# Substitutions in an antibody Fv against glutamate 5-kinase

The target was bacterial glutamate 5-kinase: MDCPCAARAGTLTVDAGAREAIVGGKRSLLPSGVRHVDGDFGRGDPVDLADAHGAVFARGLSAYDANELRRIAGRHTADIEAVLGYRYLDEAVHRDDLAVL

The starting Fv, numbered sequentially along each chain, was: VH: QVQLVQSGAEVVKPGASVKVSCKASGYTDDDYEYHWVRQAPGQGLEWIGSIITGNGFTNYAQKFQGRATLTVDTSISTAYMELSRLRSDDTAVYYCTRYNYEEGSEFEVWGKGTTVTVSS VL: DIVMTQTPLSLSVTPGQPASISCKSSQSLYNEYSGDLLSWYLQKPGQSPQSLIYKASNRASGVPDRFSGSGSGTDFTLKISRVEAEDVGVYYCGQFVGFEITFGSGTKVEIK

Backbone model:
Amino acid sequence: MDCPCAARAGTLTVDAGAREAIVGGKRSLLPSGVRHVDGDFGRGDPVDLADAHGAVFARGLSAYDANELRRIAGRHTADIEAVLGYRYLDEAVHRDDLAVL
Amino acid sequence: QVQLVQSGAEVVKPGASVKVSCKASGYTDDDYEYHWVRQAPGQGLEWIGSIITGNGFTNYAQKFQGRATLTVDTSISTAYMELSRLRSDDTAVYYCTRYNYEEGSEFEVWGKGTTVTVSS
Amino acid sequence: DIVMTQTPLSLSVTPGQPASISCKSSQSLYNEYSGDLLSWYLQKPGQSPQSLIYKASNRASGVPDRFSGSGSGTDFTLKISRVEAEDVGVYYCGQFVGFEITFGSGTKVEIK
């Protein structure tokens, strides 16, 4: 299903609280859990989720493109529409599109 | 316990650059965020920016975007802050501090500060 | 950019009496994963800042229980139940929401 060698379009650096929620709680990655966006990708593209040490702990499909994510990274879900002018989804990576490594 | 040892005081002219170092003593395999905070004489704390050691990603306060450059040399556990096009209002004590993801969202370890004086 | 407003700017306190410092933010500091990302620091005369409270209400290691933090969202308070001589210094609140960190202007606490 998931392959460690699968092509990735970018990397999201994820804070410790979000990592715990994803790994331990099987929760989605919300914009508030994103600390940095690396790469250039579109909606639905595969991304790596890495901790502050650079270690990839999960992979998933991005709900937003890279530029959108850079604008909303760190922001509360309630702020998405104010920042972007629209809200496509609440999540940066939905749990159904996430695979913990 | 980790200590942050900063380079010595600097006196520089307006328009020049300064580079301050911050060496961590202790474990080198624990990756952290280094943050830089300055304090002008008689003033409060002002955040400059941060760098994540594991991947080199940086964030800067808008005021310092384009003037501050944060780097890290993991081989010697040393973070650097360079500030260019210095002005007299850049005179301050510059602190490095570390943010630890695993222990909580706080600056638990601070360097002693590096005094930078910008003098014509 | 999140503006942090601290009041009062200074306090003169009789030893043994309580002190209270307010910190208000221009935006909510609530993080969906980590709670309220508000910290308090003390800078004693001639020293670097030191952590007192993180995540609004958690005391940092070694901090006496006379220090307590409370509040949520945009309104936060640091209380010192009985001020002692070693509590003299400047207190700062700081926020850790997103990539940007900002501090309040500081509250100087003195013994009268």

No experimental data stand behind the structures or binding outcomes described here; all are predictions.

## Heavy-chain F57→T/N59→Y and light-chain Y33→V

Against the starting design, this mutant lost heavily on predicted affinity. Light-chain Y33 had nestled among target G17, A18, A21, L30, S32 and G33, hydrogen-bonding to the backbone of S28 and L30. Heavy-chain F57 had rested on target H36 and D38, while heavy-chain N59 only grazed target R35. The mutant could not be placed reliably. Losing two aromatic rings was a plausible cause, but the three substitutions could not be separated.

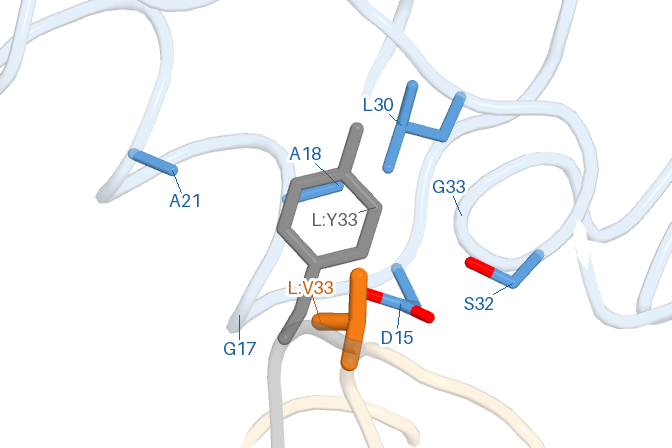
Light-chain Y33→V, with the old side chain gray, the new one orange and target residues, including A18, L30 and S32, blue. Dashes in these pictures mark polar contacts in a single prediction; the text counts only contacts that most of the models share.

## Heavy-chain D31→L/Y101→R

This mutant's predicted affinity sank below that of the current lead, still the starting design. Heavy-chain L31 kept the aspartate's contact with target H53 and added a hydrogen bond from its own backbone. Heavy-chain Y101 had lain against target D15, A16, R35 and A52 and hydrogen-bonded to R35. Arginine gave up those contacts and put a positive charge beside R35, which seemed the likelier source of the loss.

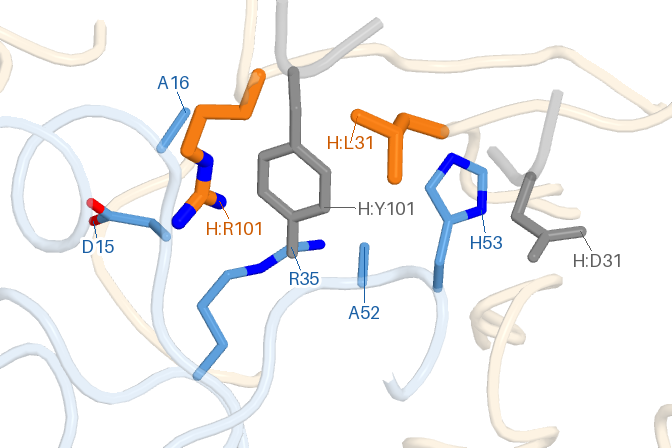
Heavy-chain D31→L/Y101→R with target D15, A16, R35, A52 and H53.

## Light-chain Y33→G

What this substitution did, basically, was cut predicted binding sharply, leaving no dependable model of the complex. Glycine offered neither a ring to fill the site around target A18 and L30 nor a hydroxyl to reach the backbone there. Because it came alone, it marked this tyrosine as a likely anchor.

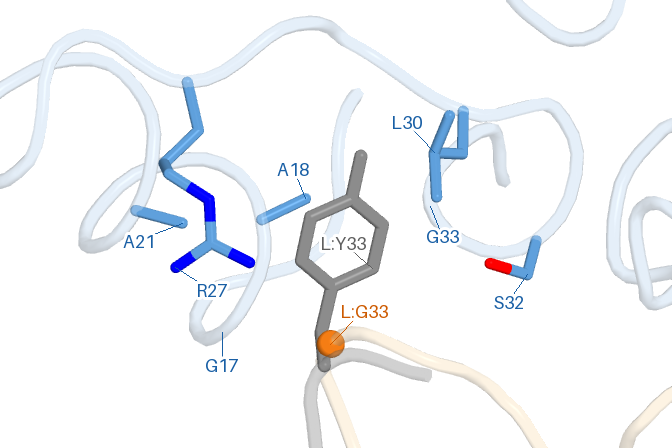
Light-chain Y33→G with target G17, A18, A21, R27, L30, S32 and G33.

## Heavy-chain E102→D

Against the current lead, this mutant roughly tied on predicted affinity and was not kept. The glutamate had brushed target H53, and the shorter aspartate brushed target A16 instead. With the charge preserved and both contacts marginal, little was apparently at stake.

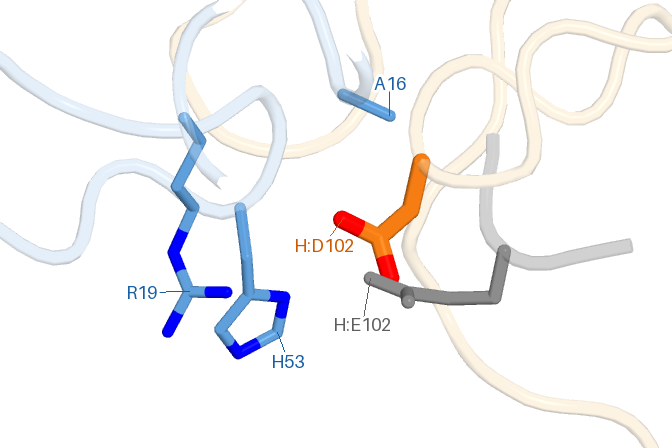
Heavy-chain E102→D with target A16, R19 and H53.

## Heavy-chain F57→D/E102→D and light-chain E32→D

Predicted affinity fell far below the current lead's, and the binding mode became uncertain. Light-chain E32 had leaned on target L30 and H76 and hydrogen-bonded to S32 and T77, partners that a shorter acid might not reach. The heavy chain also lost the ring that covered target H36 and D38. Heavy-chain E102→D had been neutral alone, so suspicion fell on the other two substitutions, without singling out either.

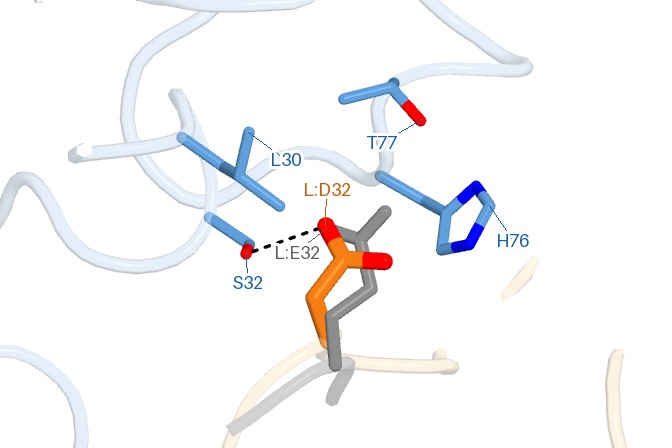
Light-chain E32→D with target L30, S32, H76 and T77.

## Heavy-chain G54→R

The effect of this substitution was a steep drop in predicted binding. The glycine had sat just within reach of target A52 and H53. Arginine may have lacked room with the surrounding CDR-H2 loop as it then stood, although no trustworthy structure emerged to show this.

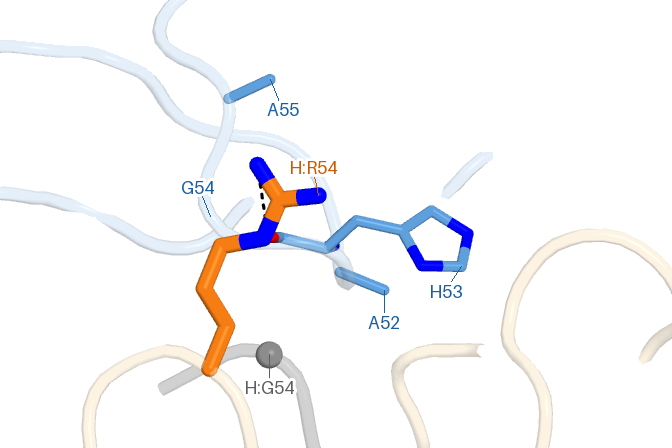
Heavy-chain G54→R with target A52, H53, G54 and A55.

## Heavy-chain D30→Q/Y99→Q

This mutant came out about even with the current lead on predicted affinity, so the lead stayed. Before and after, heavy-chain position 30 made only glancing contact with target H53, as did heavy-chain position 99 with target R35. Neither seemed to bear much load in this arrangement.

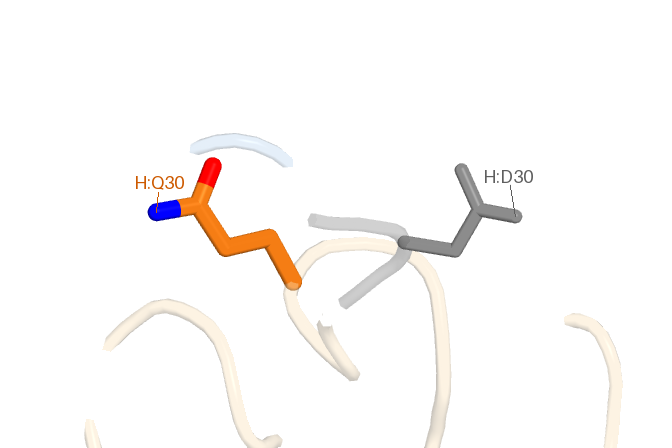
Heavy-chain D30→Q, with the old binder laid onto the new pose and no target residue close enough to draw.

## Heavy-chain F57→W/Y101→G and light-chain S34→A

The mutant's computed affinity dropped far beneath the current lead's, and its position on the target was unresolved. Glycine removed the heavy-chain Y101 ring from target R35 and its neighbours, while tryptophan added bulk where heavy-chain F57 had met target H36 and D38. Either could have hurt. Light-chain S34 had only skimmed target G17, making it a less obvious suspect.

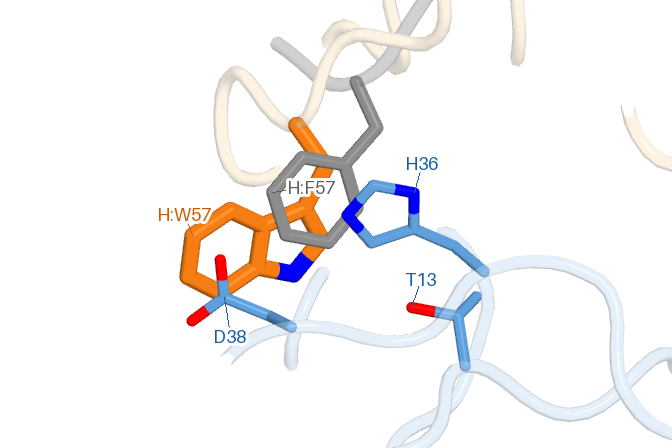
Heavy-chain F57→W with target T13, H36 and D38.

## Heavy-chain I52→V

This substitution greatly reduced predicted binding. The isoleucine had sat against target A52, and valine, one carbon smaller, may have filled that space poorly. There was no credible complex to inspect, and that single contact did not really explain so large a loss.

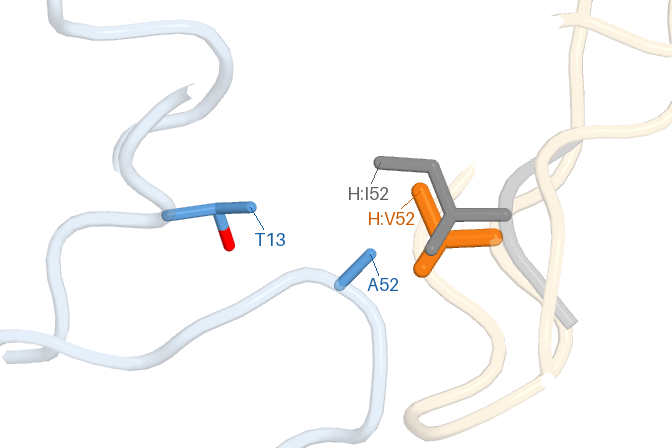
Heavy-chain I52→V with target T13 and A52.

## Heavy-chain I52→F/F57→D and light-chain G98→N

Against the current lead, this mutant won on predicted affinity, and all three substitutions were carried forward. Heavy-chain position 52 moved from target A52 to H36, its new ring taking over a contact vacated by heavy-chain F57. The aspartate replacing F57 merely grazed target V37, and light-chain position 98 had no consistent partner before or after.

Elsewhere, heavy-chain E33 gained a hydrogen bond to target H36. Heavy-chain D30 took over from D31 against target H53 and hydrogen-bonded to it, while heavy-chain N55 lost its bond to target T13. The gain may have come from this broader rearrangement, and no one substitution could claim it.

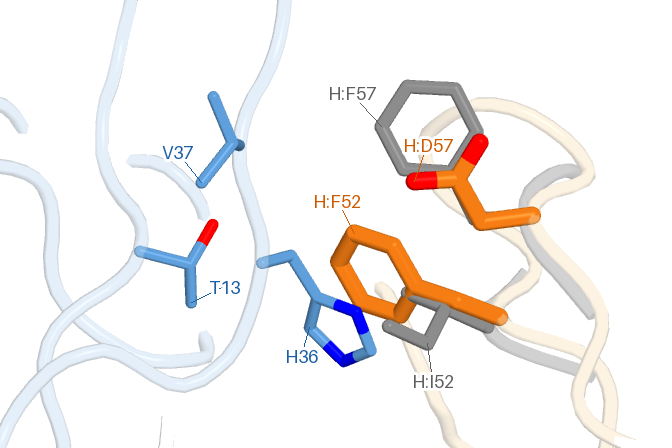
Heavy-chain I52→F/F57→D with target T13, H36 and V37, the old binder laid onto the new pose.

## Heavy-chain Y99→Q and light-chain S34→Y

Predicted affinity sank far below that of the new lead, with no convincing placement on the target. Heavy-chain Y99 now rested on target R35, so a substitution tolerated earlier may have become costly. Alternatively, a tyrosine replacing the small light-chain S34 could have crowded target G17.

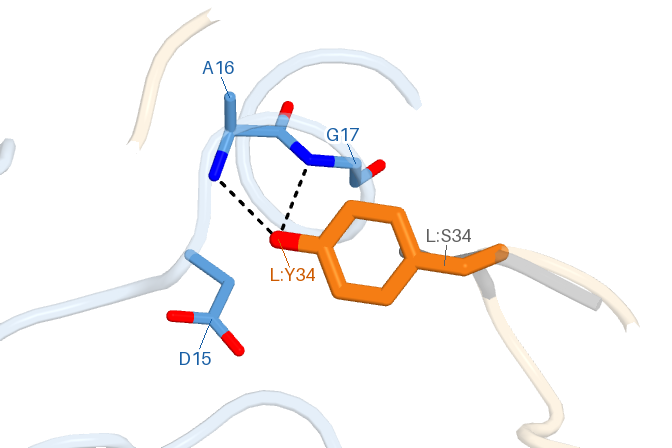
Light-chain S34→Y with target D15, A16 and G17.

## Heavy-chain F52→S/E102→I

What this pair did was weaken predicted binding severely. Serine removed the ring lying on target H36. Heavy-chain E102, once marginal, contacted target A52 and hydrogen-bonded to H53 in the current lead, and an isoleucine side chain could make no such bond. The modelled complex was too uncertain to show which mattered more.

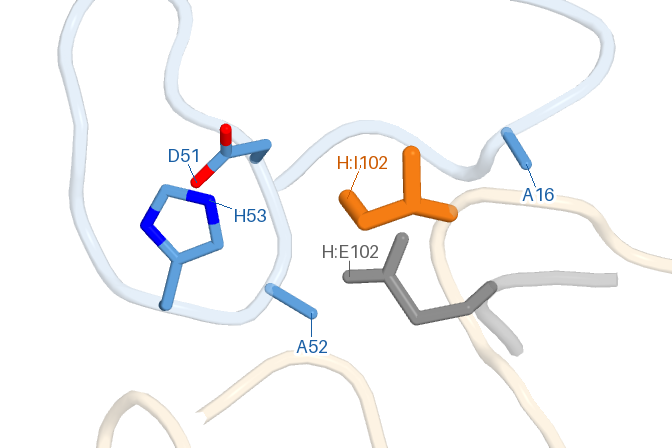
Heavy-chain E102→I with target A16, D51, A52 and H53.

## Heavy-chain E33→K/F52→T

Against the current lead, this mutant lost badly on predicted affinity and found no well-defined orientation. Heavy-chain E33 had formed a salt bridge with target R35 and a hydrogen bond with H36. Lysine presumably turned that attraction into repulsion, while threonine took away the aromatic contact with target H36.

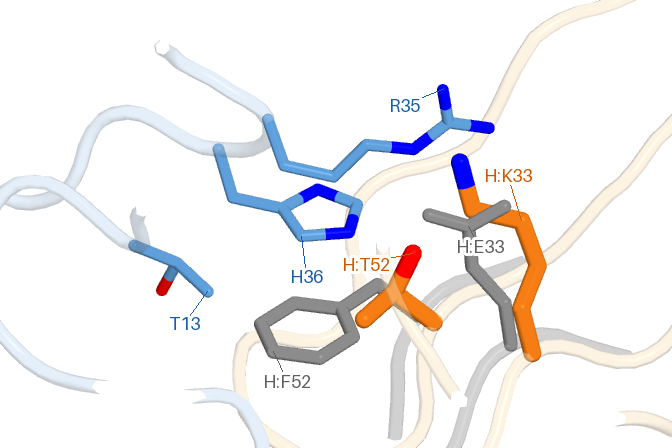
Heavy-chain E33→K/F52→T with target T13, R35 and H36, the mutant laid onto the earlier design's pose.

## Heavy-chain E33→D/Y101→R

This mutant's expected affinity ended up far below the current lead's. Aspartate kept the charge but may have fallen short of target R35 and H36. Heavy-chain Y101 had covered target T13, R35 and A52, and arginine again risked repelling R35. Both explanations remained inferences, since the structure was unreliable.

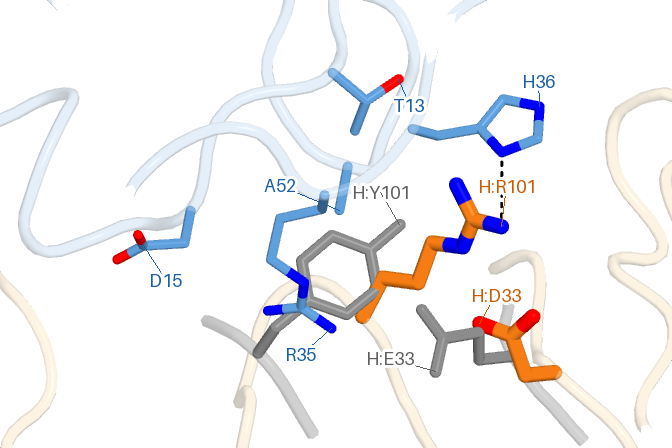
Heavy-chain E33→D/Y101→R with target T13, D15, R35, H36 and A52.

## Heavy-chain Y99→F and light-chain Y33→D

Together, these substitutions lowered predicted binding drastically and left the docking in doubt. Phenylalanine preserved the ring that lay on target R35, removing only its hydroxyl. Aspartate put a short, charged group into the largely nonpolar site by target A18, A21 and L30. Given the earlier glycine result, the light-chain substitution was the likelier cause.

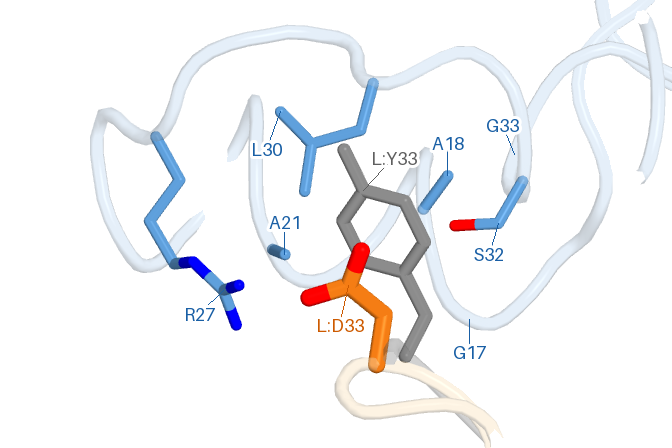
Light-chain Y33→D with target residues including A18, A21 and L30, the mutant laid onto the earlier design's pose.

## Heavy-chain G104→E

This mutant beat the current lead on predicted affinity and replaced it. The glycine had made no lasting contact, whereas glutamate reached target A16 and hydrogen-bonded to the backbone of G17. That apparently outweighed the nearby negative charge of target D15. Heavy-chain Y101 also shifted, trading contacts with target T13 and R35 for V14 and D15 and gaining a hydrogen bond to the V14 backbone.

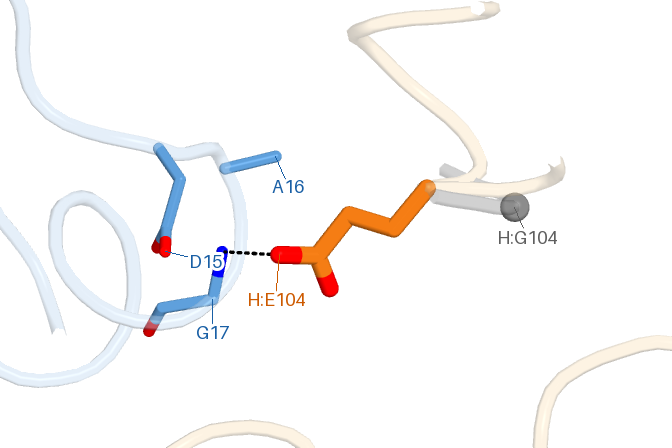
Heavy-chain G104→E with target D15, A16 and G17.

## Heavy-chain G54→R and light-chain F99→K

The mutant's predicted affinity rose above the current lead's, and both substitutions were kept. Where glycine had lacked a regular partner, heavy-chain R54 formed a salt bridge with target D38, hydrogen-bonded to T13 and the backbone of D51 and A52, and lay against target G54. Light-chain K99 gave up the phenylalanine's contacts with target A73 and G74 but stayed on R35 and bonded to its backbone. Heavy-chain Y99 also gained a hydrogen bond to target R35, although heavy-chain D57 now sat near the like charge of target D38.

The same arginine had been very damaging alone in the starting design. The remodelled CDR-H2 may have made room for it, but its contribution could not be separated from the lysine's.

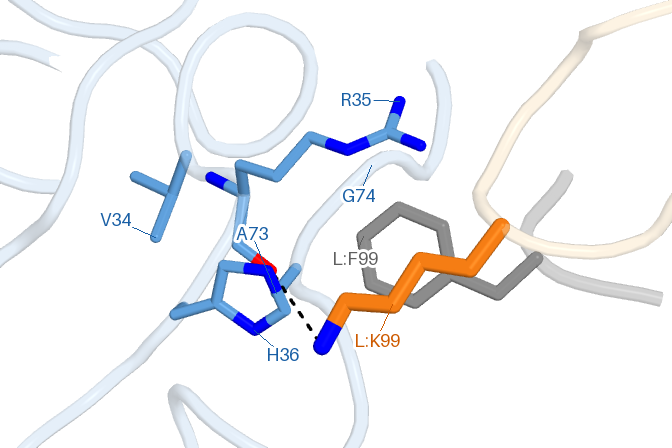
Light-chain F99→K with target V34, R35, H36, A73 and G74.

## Heavy-chain I52→F/G54→R/F57→D/G104→E and light-chain G98→N/F99→K

These six substitutions made up the best design, predicted to bind far better than the start, and its interface was modelled with confidence.

Its sequence was: VH: QVQLVQSGAEVVKPGASVKVSCKASGYTDDDYEYHWVRQAPGQGLEWIGSIFTRNGDTNYAQKFQGRATLTVDTSISTAYMELSRLRSDDTAVYYCTRYNYEEESEFEVWGKGTTVTVSS VL: DIVMTQTPLSLSVTPGQPASISCKSSQSLYNEYSGDLLSWYLQKPGQSPQSLIYKASNRASGVPDRFSGSGSGTDFTLKISRVEAEDVGVYYCGQFVNKEITFGSGTKVEIK

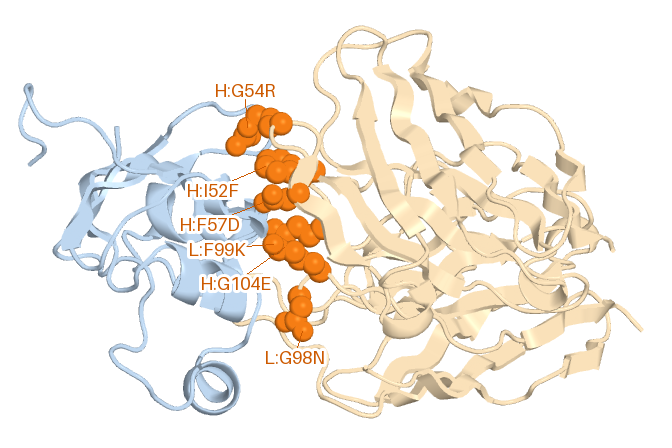
The whole final complex, with the target pale blue, the binder pale orange and side chains that differ from the start as orange spheres.

On the light chain, the predictions favored tyrosine at 33, filling the site around target A18 and L30 and bonding to the backbone. With less direct support, they favored glutamate at light-chain 32, reaching target S32 and T77. On the heavy chain, they favored glutamate at 33 against target R35, tyrosine at 101 across target V14 to A16, and glutamate at 104 reaching the backbone of target G17.

Other preferences appeared only in combination: phenylalanine at heavy-chain 52 on target H36, arginine at heavy-chain 54 paired with target D38, and lysine at light-chain 99 bonded to the backbone of target R35.

The predictions argued against shrinking light-chain Y33 or heavy-chain position 52, and against positive charges at heavy-chain 33 or 101, near the side chain of target R35. Shortening heavy-chain E33 or light-chain E32 also looked risky, though neither was tried alone. Arginine at heavy-chain 54 was best avoided in an otherwise unchanged Fv, since its predicted value depended on the substitutions around it.